The binder covered a largely hydrophobic patch formed by helices of the target, together with a neighbouring strand and loop, and bordered by charged side chains. The target was a putative pre-16S rRNA nuclease from bacteria, and the binder was a nanobody (VHH). None of these designs was made or assayed; all structures and outcomes were computed.

Target sequence: MGILAIDFGLKRIGIAGSDDLGIASHPVKLLFNDSKEEYFDDILSIIGEREPDLILVGLPIKDDGRLKIQTDIENFAKKLMKLTSIKVTYWNENFTSKEADEILIKMNVSRKKRKSFQDMLAACLIIDSYLRSQK

Starting nanobody: QVQLQESGGGLVQAGGSLRLSCAASGSISRRSWMGWYRQAPGKEREFVAAISHNGIILYADSVKGRFTISRDNAKNTVYLQMNSLKPEDTAVYYCAVINIGPDEPNYWGQGTQVTVSS

This is the structural model for those sequences.
């Protein structure tokens, strides 16, 4: 079972994939989020190459209101659903984004470099979180 | 308690290659990362590369495309293949086990010298 995870951010989009056994996750690509939405071409190419069975889109969940990024993520996911036949599902990333930050802090990565790693690592942790939930 | 032993350092000419190894004695967590850091004379220790138990890999921008990290979980060993070496890669290279728990210490090796001559 192949899984693709997308951490859609306002500036960058982190892409991660599972191995063929559905046991581990790895970074696939970091894309720039621009107004031309050229990242859809890259994402569709990745989908074609990897042929995932499931696409996870990270979505932060907040009980006390909607975050502005949630609307952007939902619009992205709805458009992606129209462009592919692969199942697209939201996955809670509240812990994965925080977990990514904690890992990078423990690694003593500079604050500037931390931002460049965070999106791909968060995407990997989305897959790891999903796989842990299925055991 | 974890002890780390680096090997594979040495003197090499610019453009050359070295392969570093680091074996961990003792038990390490499936959630720990293994990685490499380096420290040149008069500079702070800097991150080079790290790999999780499940194969998530991070590289510093300065080594991306030239260095390859890998891990053998059965041997608790991490490797760093260093290609296209430059004089600015000269440093003491430290192996690390990076524990994610808030009060869990990281473990460090004693370091191995890598010297790249022009």
């Amino acid at each position: 079972m192949g899984i693709l995870a997308i951490d859609f951010g306002l500036k960058r989009i982190g892409i991660a994939g599972s191995d063929d056994l559905g046991i581990a996750s790895h970074p696939v690509k970091l894309l720039f989020n621009d107004s031309k939405e050229e990242y859809f071409d890259d994402i569709l190419s990745i989908i074609g190459e990897r042929e995932p069975d499931l696409i996870l889109v990270g979505l932060p969940i907040k009980d006390d209101g909607r975050l502005k990024i949630q609307t952007d993520i939902e619009n992205f996911a709805k458009k992606l659903m129209k462009l592919t036949s692969i199942k697209v599902t939201y996955w809670n990333e509240n812990f994965t984004s925080k977990e990514a930050d904690e890992i990078l802090i423990k690694m003593n990565v500079s604050r500037k470099k931390r931002k460049s790693f965070q999106d791909m690592l968060a995407a990997c942790l989305i897959i790891d979180s999903y796989l842990r939930s299925q055991k | 308690q974890v002890q780390l032993q680096e090997s594979g350092g040495g003197l090499v000419q610019a453009g050359g290659s070295l392969r570093l190894s680091c074996a961990a004695s003792g038990s390490i967590s499936r959630r720990s990362w293994m990685g490499w850091y380096r420290q040149a004379p008069g500079k702070e220790r800097e991150f080079v590369a790290a790999i999780s138990h499940n194969g998530i890999i991070l590289y510093a921008d300065s080594v991306k495309g030239r260095f390859t990290i890998s891990r053998d979980n059965a041997k608790n060993t991490v490797y760093l293949q260093m290609n296209s070496l430059k004089p600015e890669d000269t440093a003491v290279y430290y192996c690390a086990v990076i524990n994610i728990g808030p009060d869990e210490p990281n473990y460090w090796g004693q370091g191995t010298q890598v010297t790249v001559s022009s």

Numbering runs sequentially along each chain, not by an antibody scheme, and mutations always refer to the binder. In the starting model, the binder's W33, Y37, A50, L58 and I98 surrounded target M107. CDR2 reached toward target A24, P27 and C124, while CDR3 lay against target I103 and K106. Each step mutated the best design so far, called the reference, and was compared with it.

## Step 1: N54G, I57L, D103N

Together, N54G, I57L and D103N were predicted to boost binding. In CDR2, position 54 gave up its packing against target A24. Position 57, which had only grazed target P27, now formed a backbone hydrogen bond with target S25, as did the binder's G55. Nearby, I56 exchanged target L121 for D128, and L58 gained target P27. Position 103 in CDR3 had no lasting contact in either form. Pairing with the target strand probably explained the gain, though no single mutation could be credited. This design became the reference.

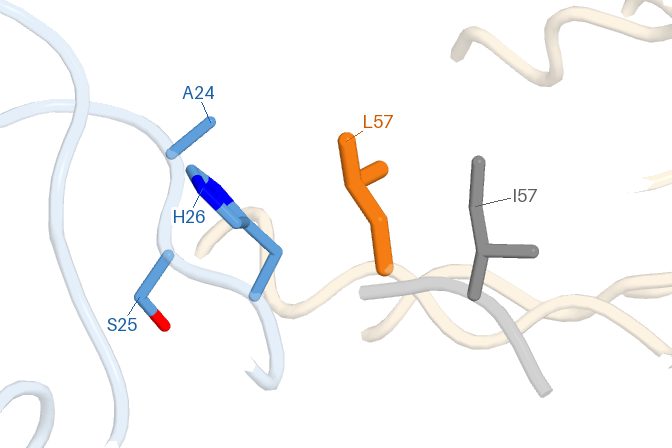
I57L beside target A24, S25 and H26, with the old side chain in gray, the new one in orange and target residues in blue. Here and below, any dashes link polar atoms that lie close in one sampled model; only those that persist from model to model count as bonds in the text.

## Step 2: W33K, I56Q, I100K

The predicted effect of W33K, I56Q and I100K was strongly negative. In the reference, W33 of CDR1 had rested on target I103, M107 and L121, I56 on target C124, L125 and D128, and I100 on target I103 and K106. The variant could not be placed reliably. Burying charged or polar groups on this mostly nonpolar surface was probably costly, and the mutations were dropped.

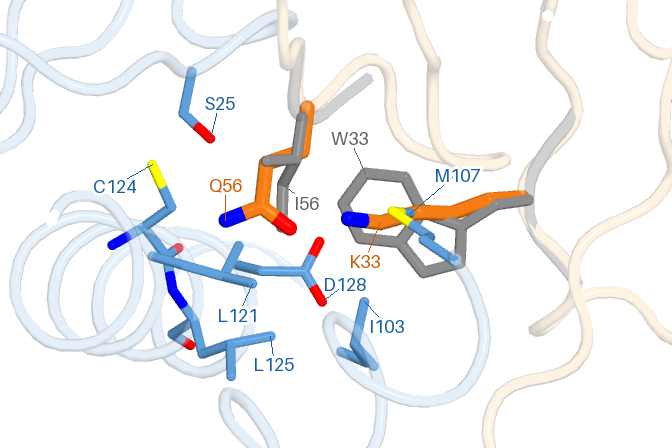
I56Q and W33K, laid onto the earlier design's pose, near target I103, M107, L121 and C124.

## Step 3: R30F, A50I, I56Q

R30F, A50I and I56Q were predicted to diminish binding greatly and were discarded. No dependable binding geometry emerged. R30 in CDR1 had made no stable contact, but the small A50 had sat directly against target M107. Isoleucine may have crowded that spot, while glutamine again put a polar amide at hydrophobic position 56.

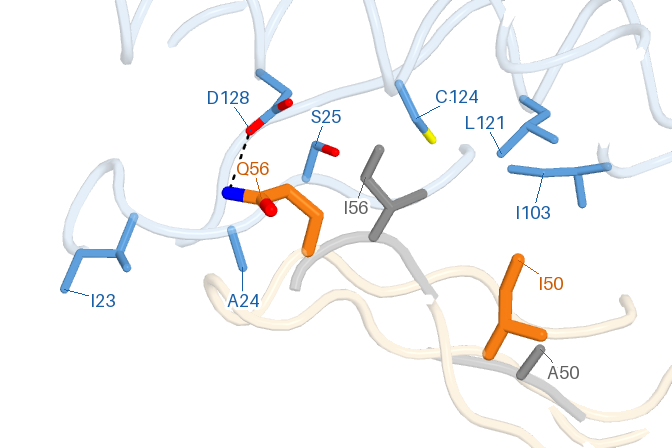
I56Q and A50I with target I103, L121, C124 and D128.

## Step 4: W33I, L58F, N106E

With W33I, L58F and N106E, the modelled interface deteriorated sharply, and the reference stood. The variant's position was uncertain, leaving only the old contacts as a guide. Isoleucine offered less surface than W33, phenylalanine enlarged a side chain lodged among target P27, M107 and L121, and glutamate lacked the amide of the binder's N106, which had hydrogen-bonded to the backbone of target K106. Any of these could have contributed.

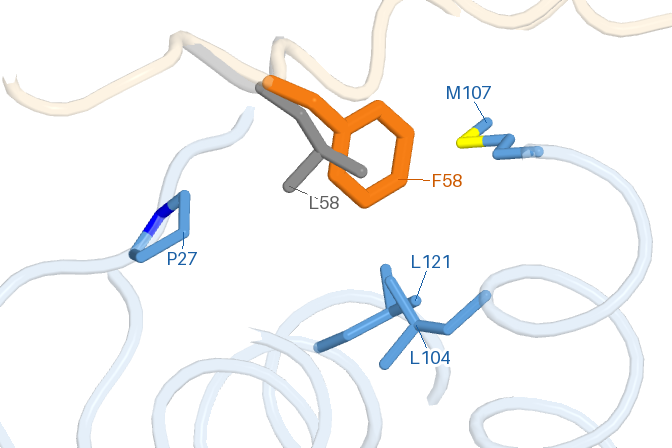
L58F, superposed on the earlier design's pose, with target P27, L104, M107 and L121.

## Step 5: L57T

L57T alone was predicted to be harmful. The backbone hydrogen bond from position 57 to target S25 disappeared, along with the one from G55, and threonine merely brushed target P27. The original isoleucine had behaved similarly, suggesting that a side chain branched next to the backbone suited this CDR2 conformation less well. Leucine was retained.

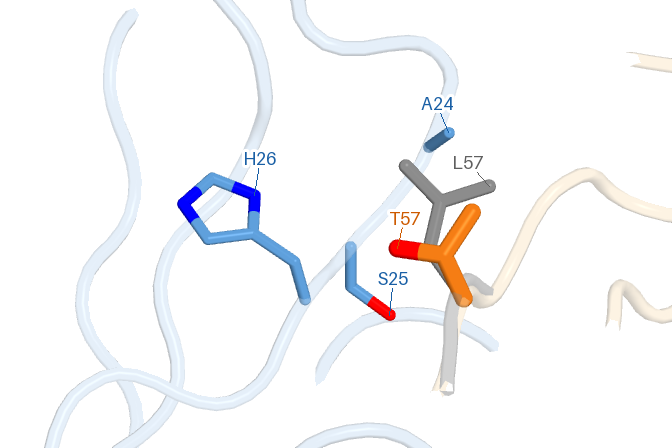
L57T next to target A24, S25 and H26.

## Step 6: R31K

R31K was predicted to be harmless but brought no gain. Neither side chain at this CDR1 position held a contact with the target, and the positive charge was preserved. The reference kept R31.

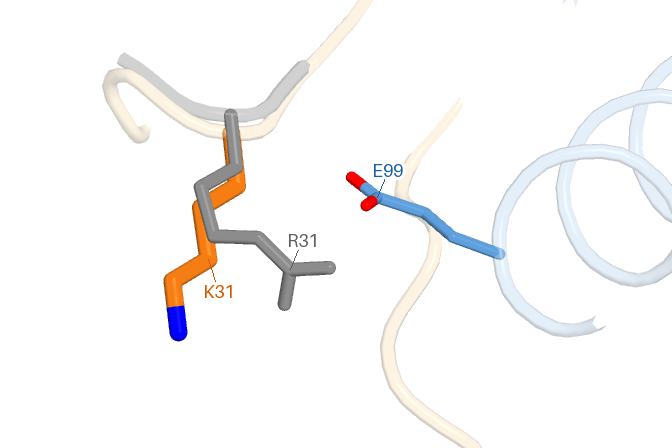
R31K with target E99.

## Step 7: L58F

On its own, L58F was predicted to diminish binding and was not kept. Leucine had touched target P27, M107 and L121. The ring still met target P27 but traded the others for L104 and F117. Shape therefore seemed to matter as well as hydrophobicity, with leucine fitting better against the centre of the patch.

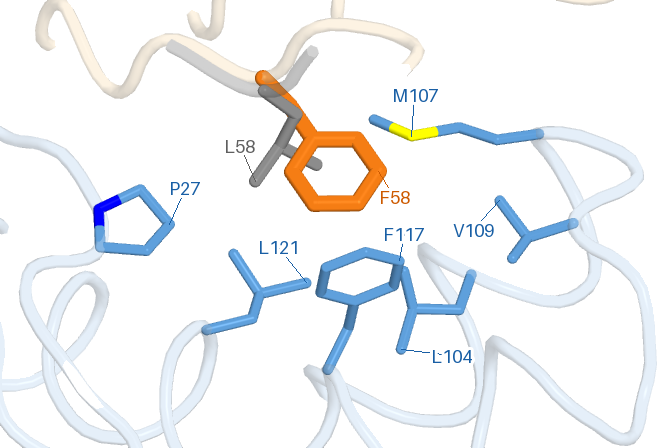
L58F among target P27, L104, M107, F117 and L121.

## Step 8: A50W, L57T, I100W

A50W, L57T and I100W were predicted to be very harmful, and the reference was unchanged. The model gave no trustworthy arrangement of the complex. L57T had already been unfavorable alone, and the tryptophans may have been too bulky where A50 had met target M107 and I100 had met target I103 and K106.

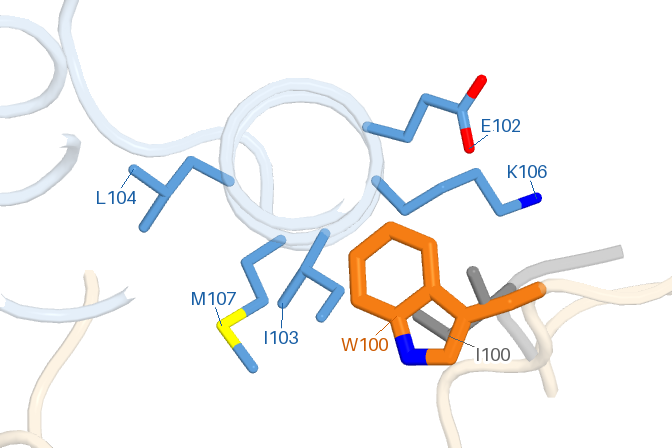
I100W, overlaid on the earlier design's pose, near target E102, I103, K106 and M107.

## Step 9: R30S

The predicted effect of R30S was positive. It replaced a long, charged CDR1 side chain with a small, neutral one. Neither engaged the target consistently, so the contacts did not explain the result. S30 was carried forward in the new reference.

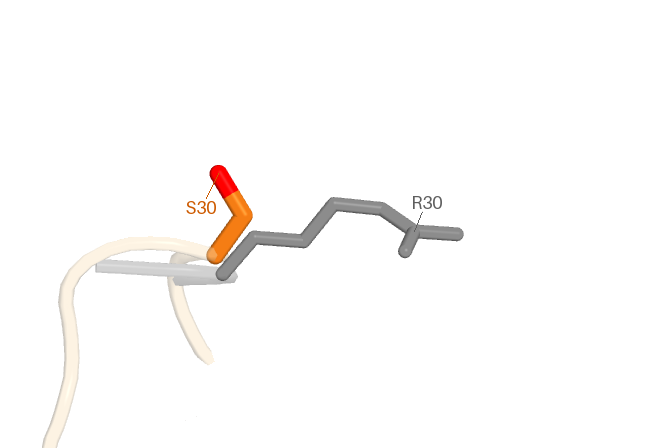
R30S, with no target residue near enough to draw.

## Step 10: H53Y, G55R, P105Y

With H53Y, G55R and P105Y, the modelled interface improved. R55 preserved glycine's backbone bond to target S25 and added packing against target I23 and A24, which arginine's long hydrocarbon stem can supply. Positions 53 and 105 had no persistent contacts before or after. Elsewhere, framework D61 gained a salt bridge to target K113, while N99 lost its backbone bond to target K106. The extra packing was a plausible contributor, though G55R was never isolated. All three mutations entered the reference.

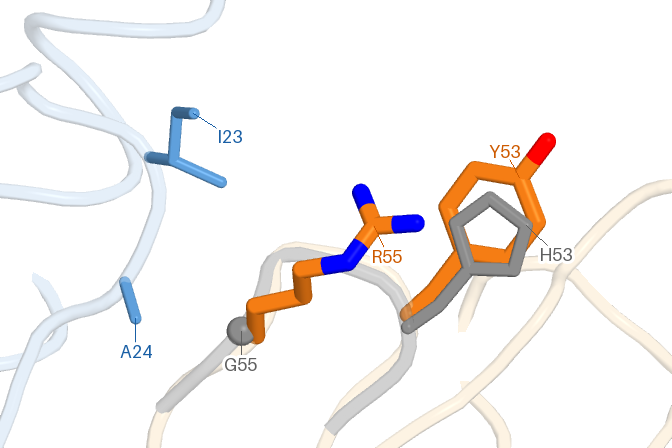
G55R and H53Y with target I23 and A24.

## Step 11: Y53H

The reversion Y53H had an essentially neutral predicted effect. Neither ring settled against the target, which suggested that H53Y had contributed little to the previous step. The reference retained Y53.

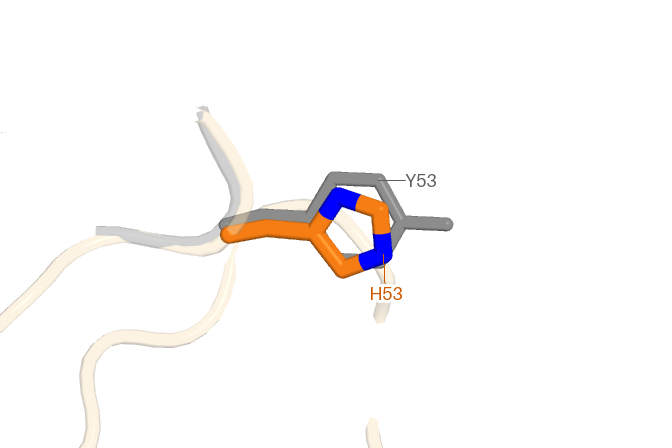
Y53H, with no target residue close enough to show.

## Step 12: G54L, I56F, I100P

G54L, I56F and I100P were predicted to diminish binding severely and were rejected. Where the variant would sit was unclear. G54 had lightly touched target I23 and D128, and I56 had fitted against target C124, L125 and D128, so larger residues may have displaced CDR2. Proline could also have distorted CDR3 beside target I103 and K106.

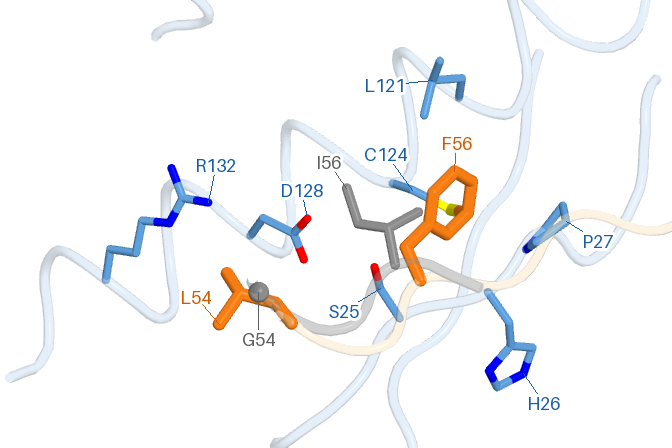
I56F and G54L near target S25, P27, C124 and D128.

## Step 13: R31Y, A50G, R55G

After R31Y, A50G and R55G, the modelled interface deteriorated greatly, and none was adopted. Position 31 still had no steady partner. Without its methyl group, position 50 scarcely reached target M107, and position 55 lost both its packing on target I23 and A24 and its bond to target S25. L58 also left target M107, and the binder's E104 and N106 lost their hydrogen bonds to target K106. Because G55 had paired with the strand in earlier references, a gap at position 50 may have contributed to this wider loosening.

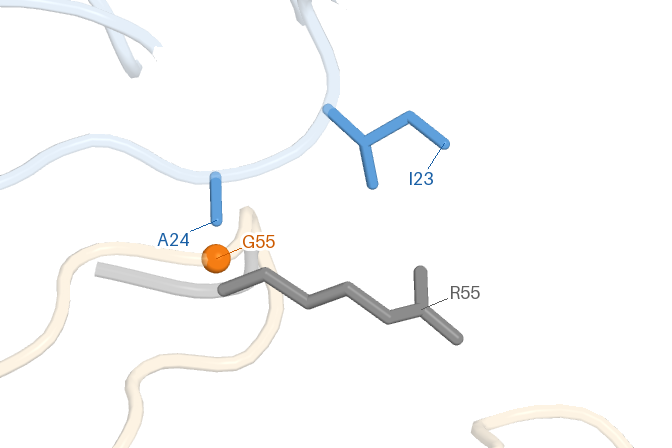
R55G beside target I23 and A24.

## Step 14: G54R, I100L, E104R

The predicted effect of G54R, I100L and E104R was negative. R54 formed a salt bridge with target D128 but also lay against the like-charged target R132, and I56 lost target L125. In CDR3, L100 and R104 preserved the earlier contacts, while N99 and G101 gained backbone bonds to target K106 and E102, respectively. Repulsion and disturbed CDR2 packing may have outweighed these additions. The reference stayed as it was.

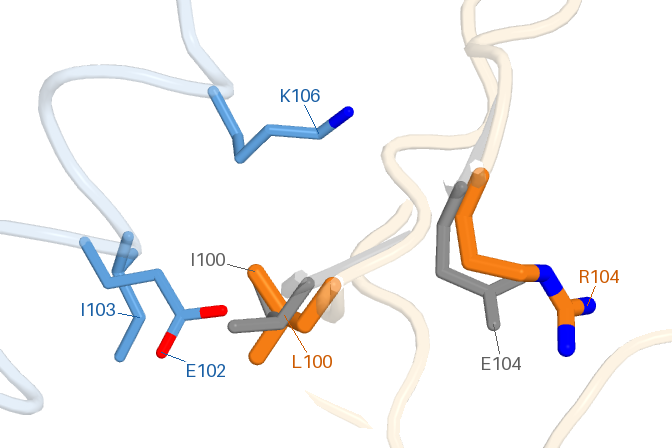
I100L and E104R with target E102, I103 and K106.

## Step 15: L57T, L58I, I100V

L57T, L58I and I100V were predicted to be highly harmful and were set aside. No reliable complex was obtained. L57 had packed against target A24 and paired with target S25, and L58 had reached target P27, M107 and L121. Adjacent beta-branched residues may have upset this stretch, while valine shortened the side chain facing target I103.

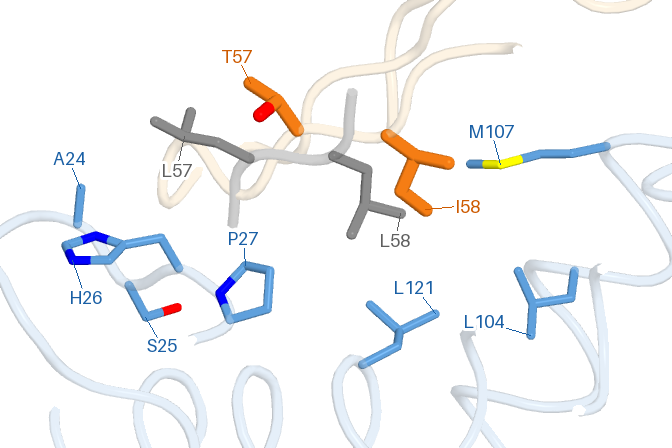
L58I and L57T near target A24, S25, P27, M107 and L121.

## Step 16: E104L

E104L left predicted binding about the same. This CDR3 residue bonded to target K106 through its backbone, which leucine did too, as arginine had in step 14. The side chain thus seemed to matter little, and E104 remained.

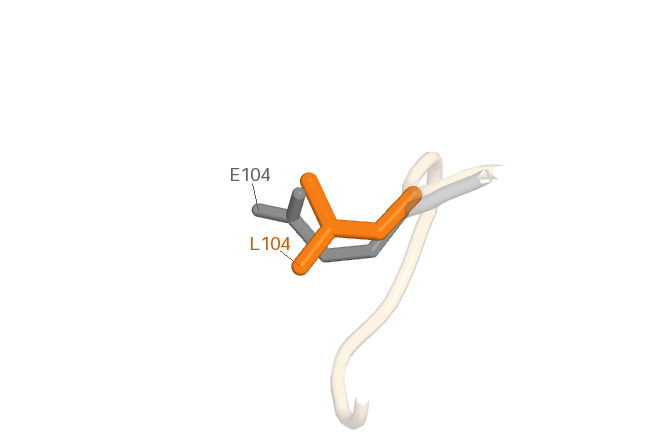
E104L, with no target residue within drawing range.

## Step 17: A50S, I100Y, G101L

A50S, I100Y and G101L were predicted to diminish binding and were not carried forward. S50 still met target M107. Y100 kept target I103 and K106, reached target E102 and hydrogen-bonded to target E99. However, position 101 lost its faint contact with target K106, and E104 lost its backbone bond to that lysine. A hydroxyl beside the methionine, or a CDR3 reshaped by losing glycine, may have cost more than tyrosine added.

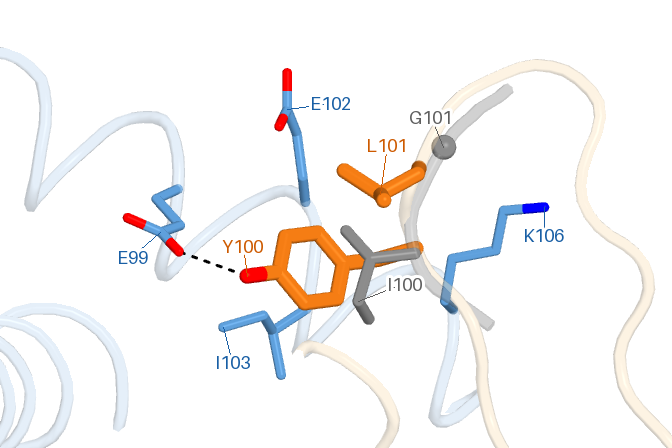
I100Y and G101L with target E99, E102, I103 and K106.

## Step 18: G54R, I98K, I100V

With G54R, I98K and I100V, the modelled interface deteriorated. R54 again paired with target D128 while close to target R132. K98 still packed against target K106 and M107 and added a hydrogen bond to the former's backbone. V100 added target E102 to its contacts, and E104 gained a salt bridge to target K106. Meanwhile, W33 lost target L121, A50 lost target M107 and I56 lost target L125. New polar contacts apparently failed to compensate for lost hydrophobic packing, and the reference was kept.

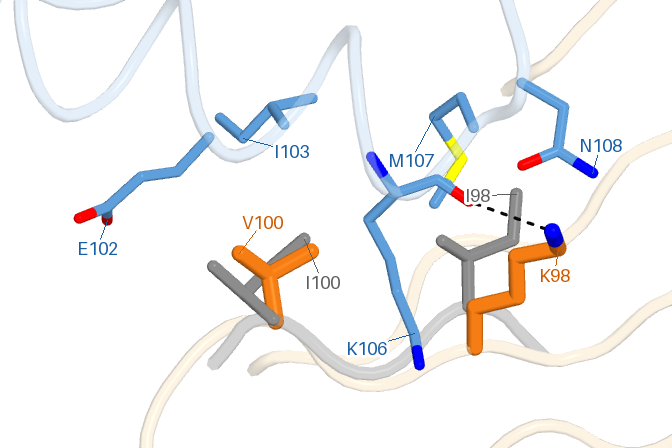
I100V and I98K beside target E102, I103, K106 and M107.

## The resulting design

The best design overall was the reference from step 10: QVQLQESGGGLVQAGGSLRLSCAASGSISSRSWMGWYRQAPGKEREFVAAISYGRILLYADSVKGRFTISRDNAKNTVYLQMNSLKPEDTAVYYCAVINIGPNEYNYWGQGTQVTVSS

It carried R30S, H53Y, N54G, G55R, I57L, D103N and P105Y. Its interface was modelled with confidence, and it was predicted to bind far better than the starting nanobody.

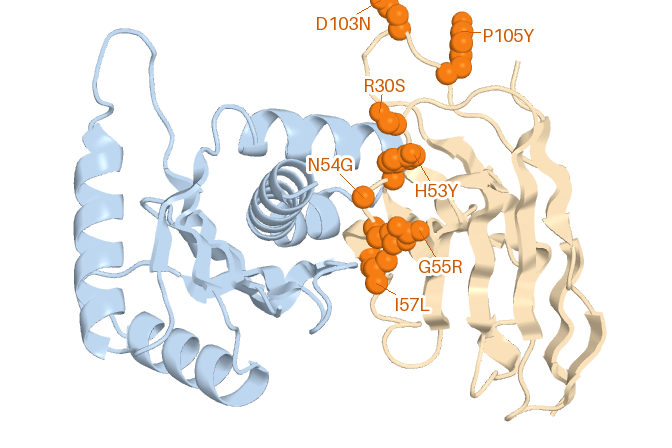
The whole final complex, with the target in pale blue, the binder in pale orange and side chains that differ from the start as orange spheres.

## What the predictions favored

The predictions favored a closely fitted hydrophobic core around target I103, M107 and L121, made of a large aromatic at binder position 33, a small alanine at 50, leucine at 58 and isoleucines at 98 and 100. I56 extended this surface to target C124 and L125, and F47 covered target V109. Of these binder positions only 58 was varied alone, so the other preferences were less certain.

Along the target strand, they favored backbone pairing with S25, supported by leucine at binder position 57, with glycine at 54 and arginine at 55. At the rim, the binder's Y37 and N106 hydrogen-bonded to the target backbone, the backbone of E104 held target K106, and D61 paired with target K113. Binder positions 31, 53 and 104 tolerated the single substitutions tried.

The predictions argued most directly against threonine at binder position 57 and phenylalanine at 58. Combined mutations also suggested avoiding polar or oversized residues in the core, replacement of A50, and arginine at 54 beside target R132. Variants that gained hydrogen bonds or salt bridges while giving up I56's packing on target L125 fared worse.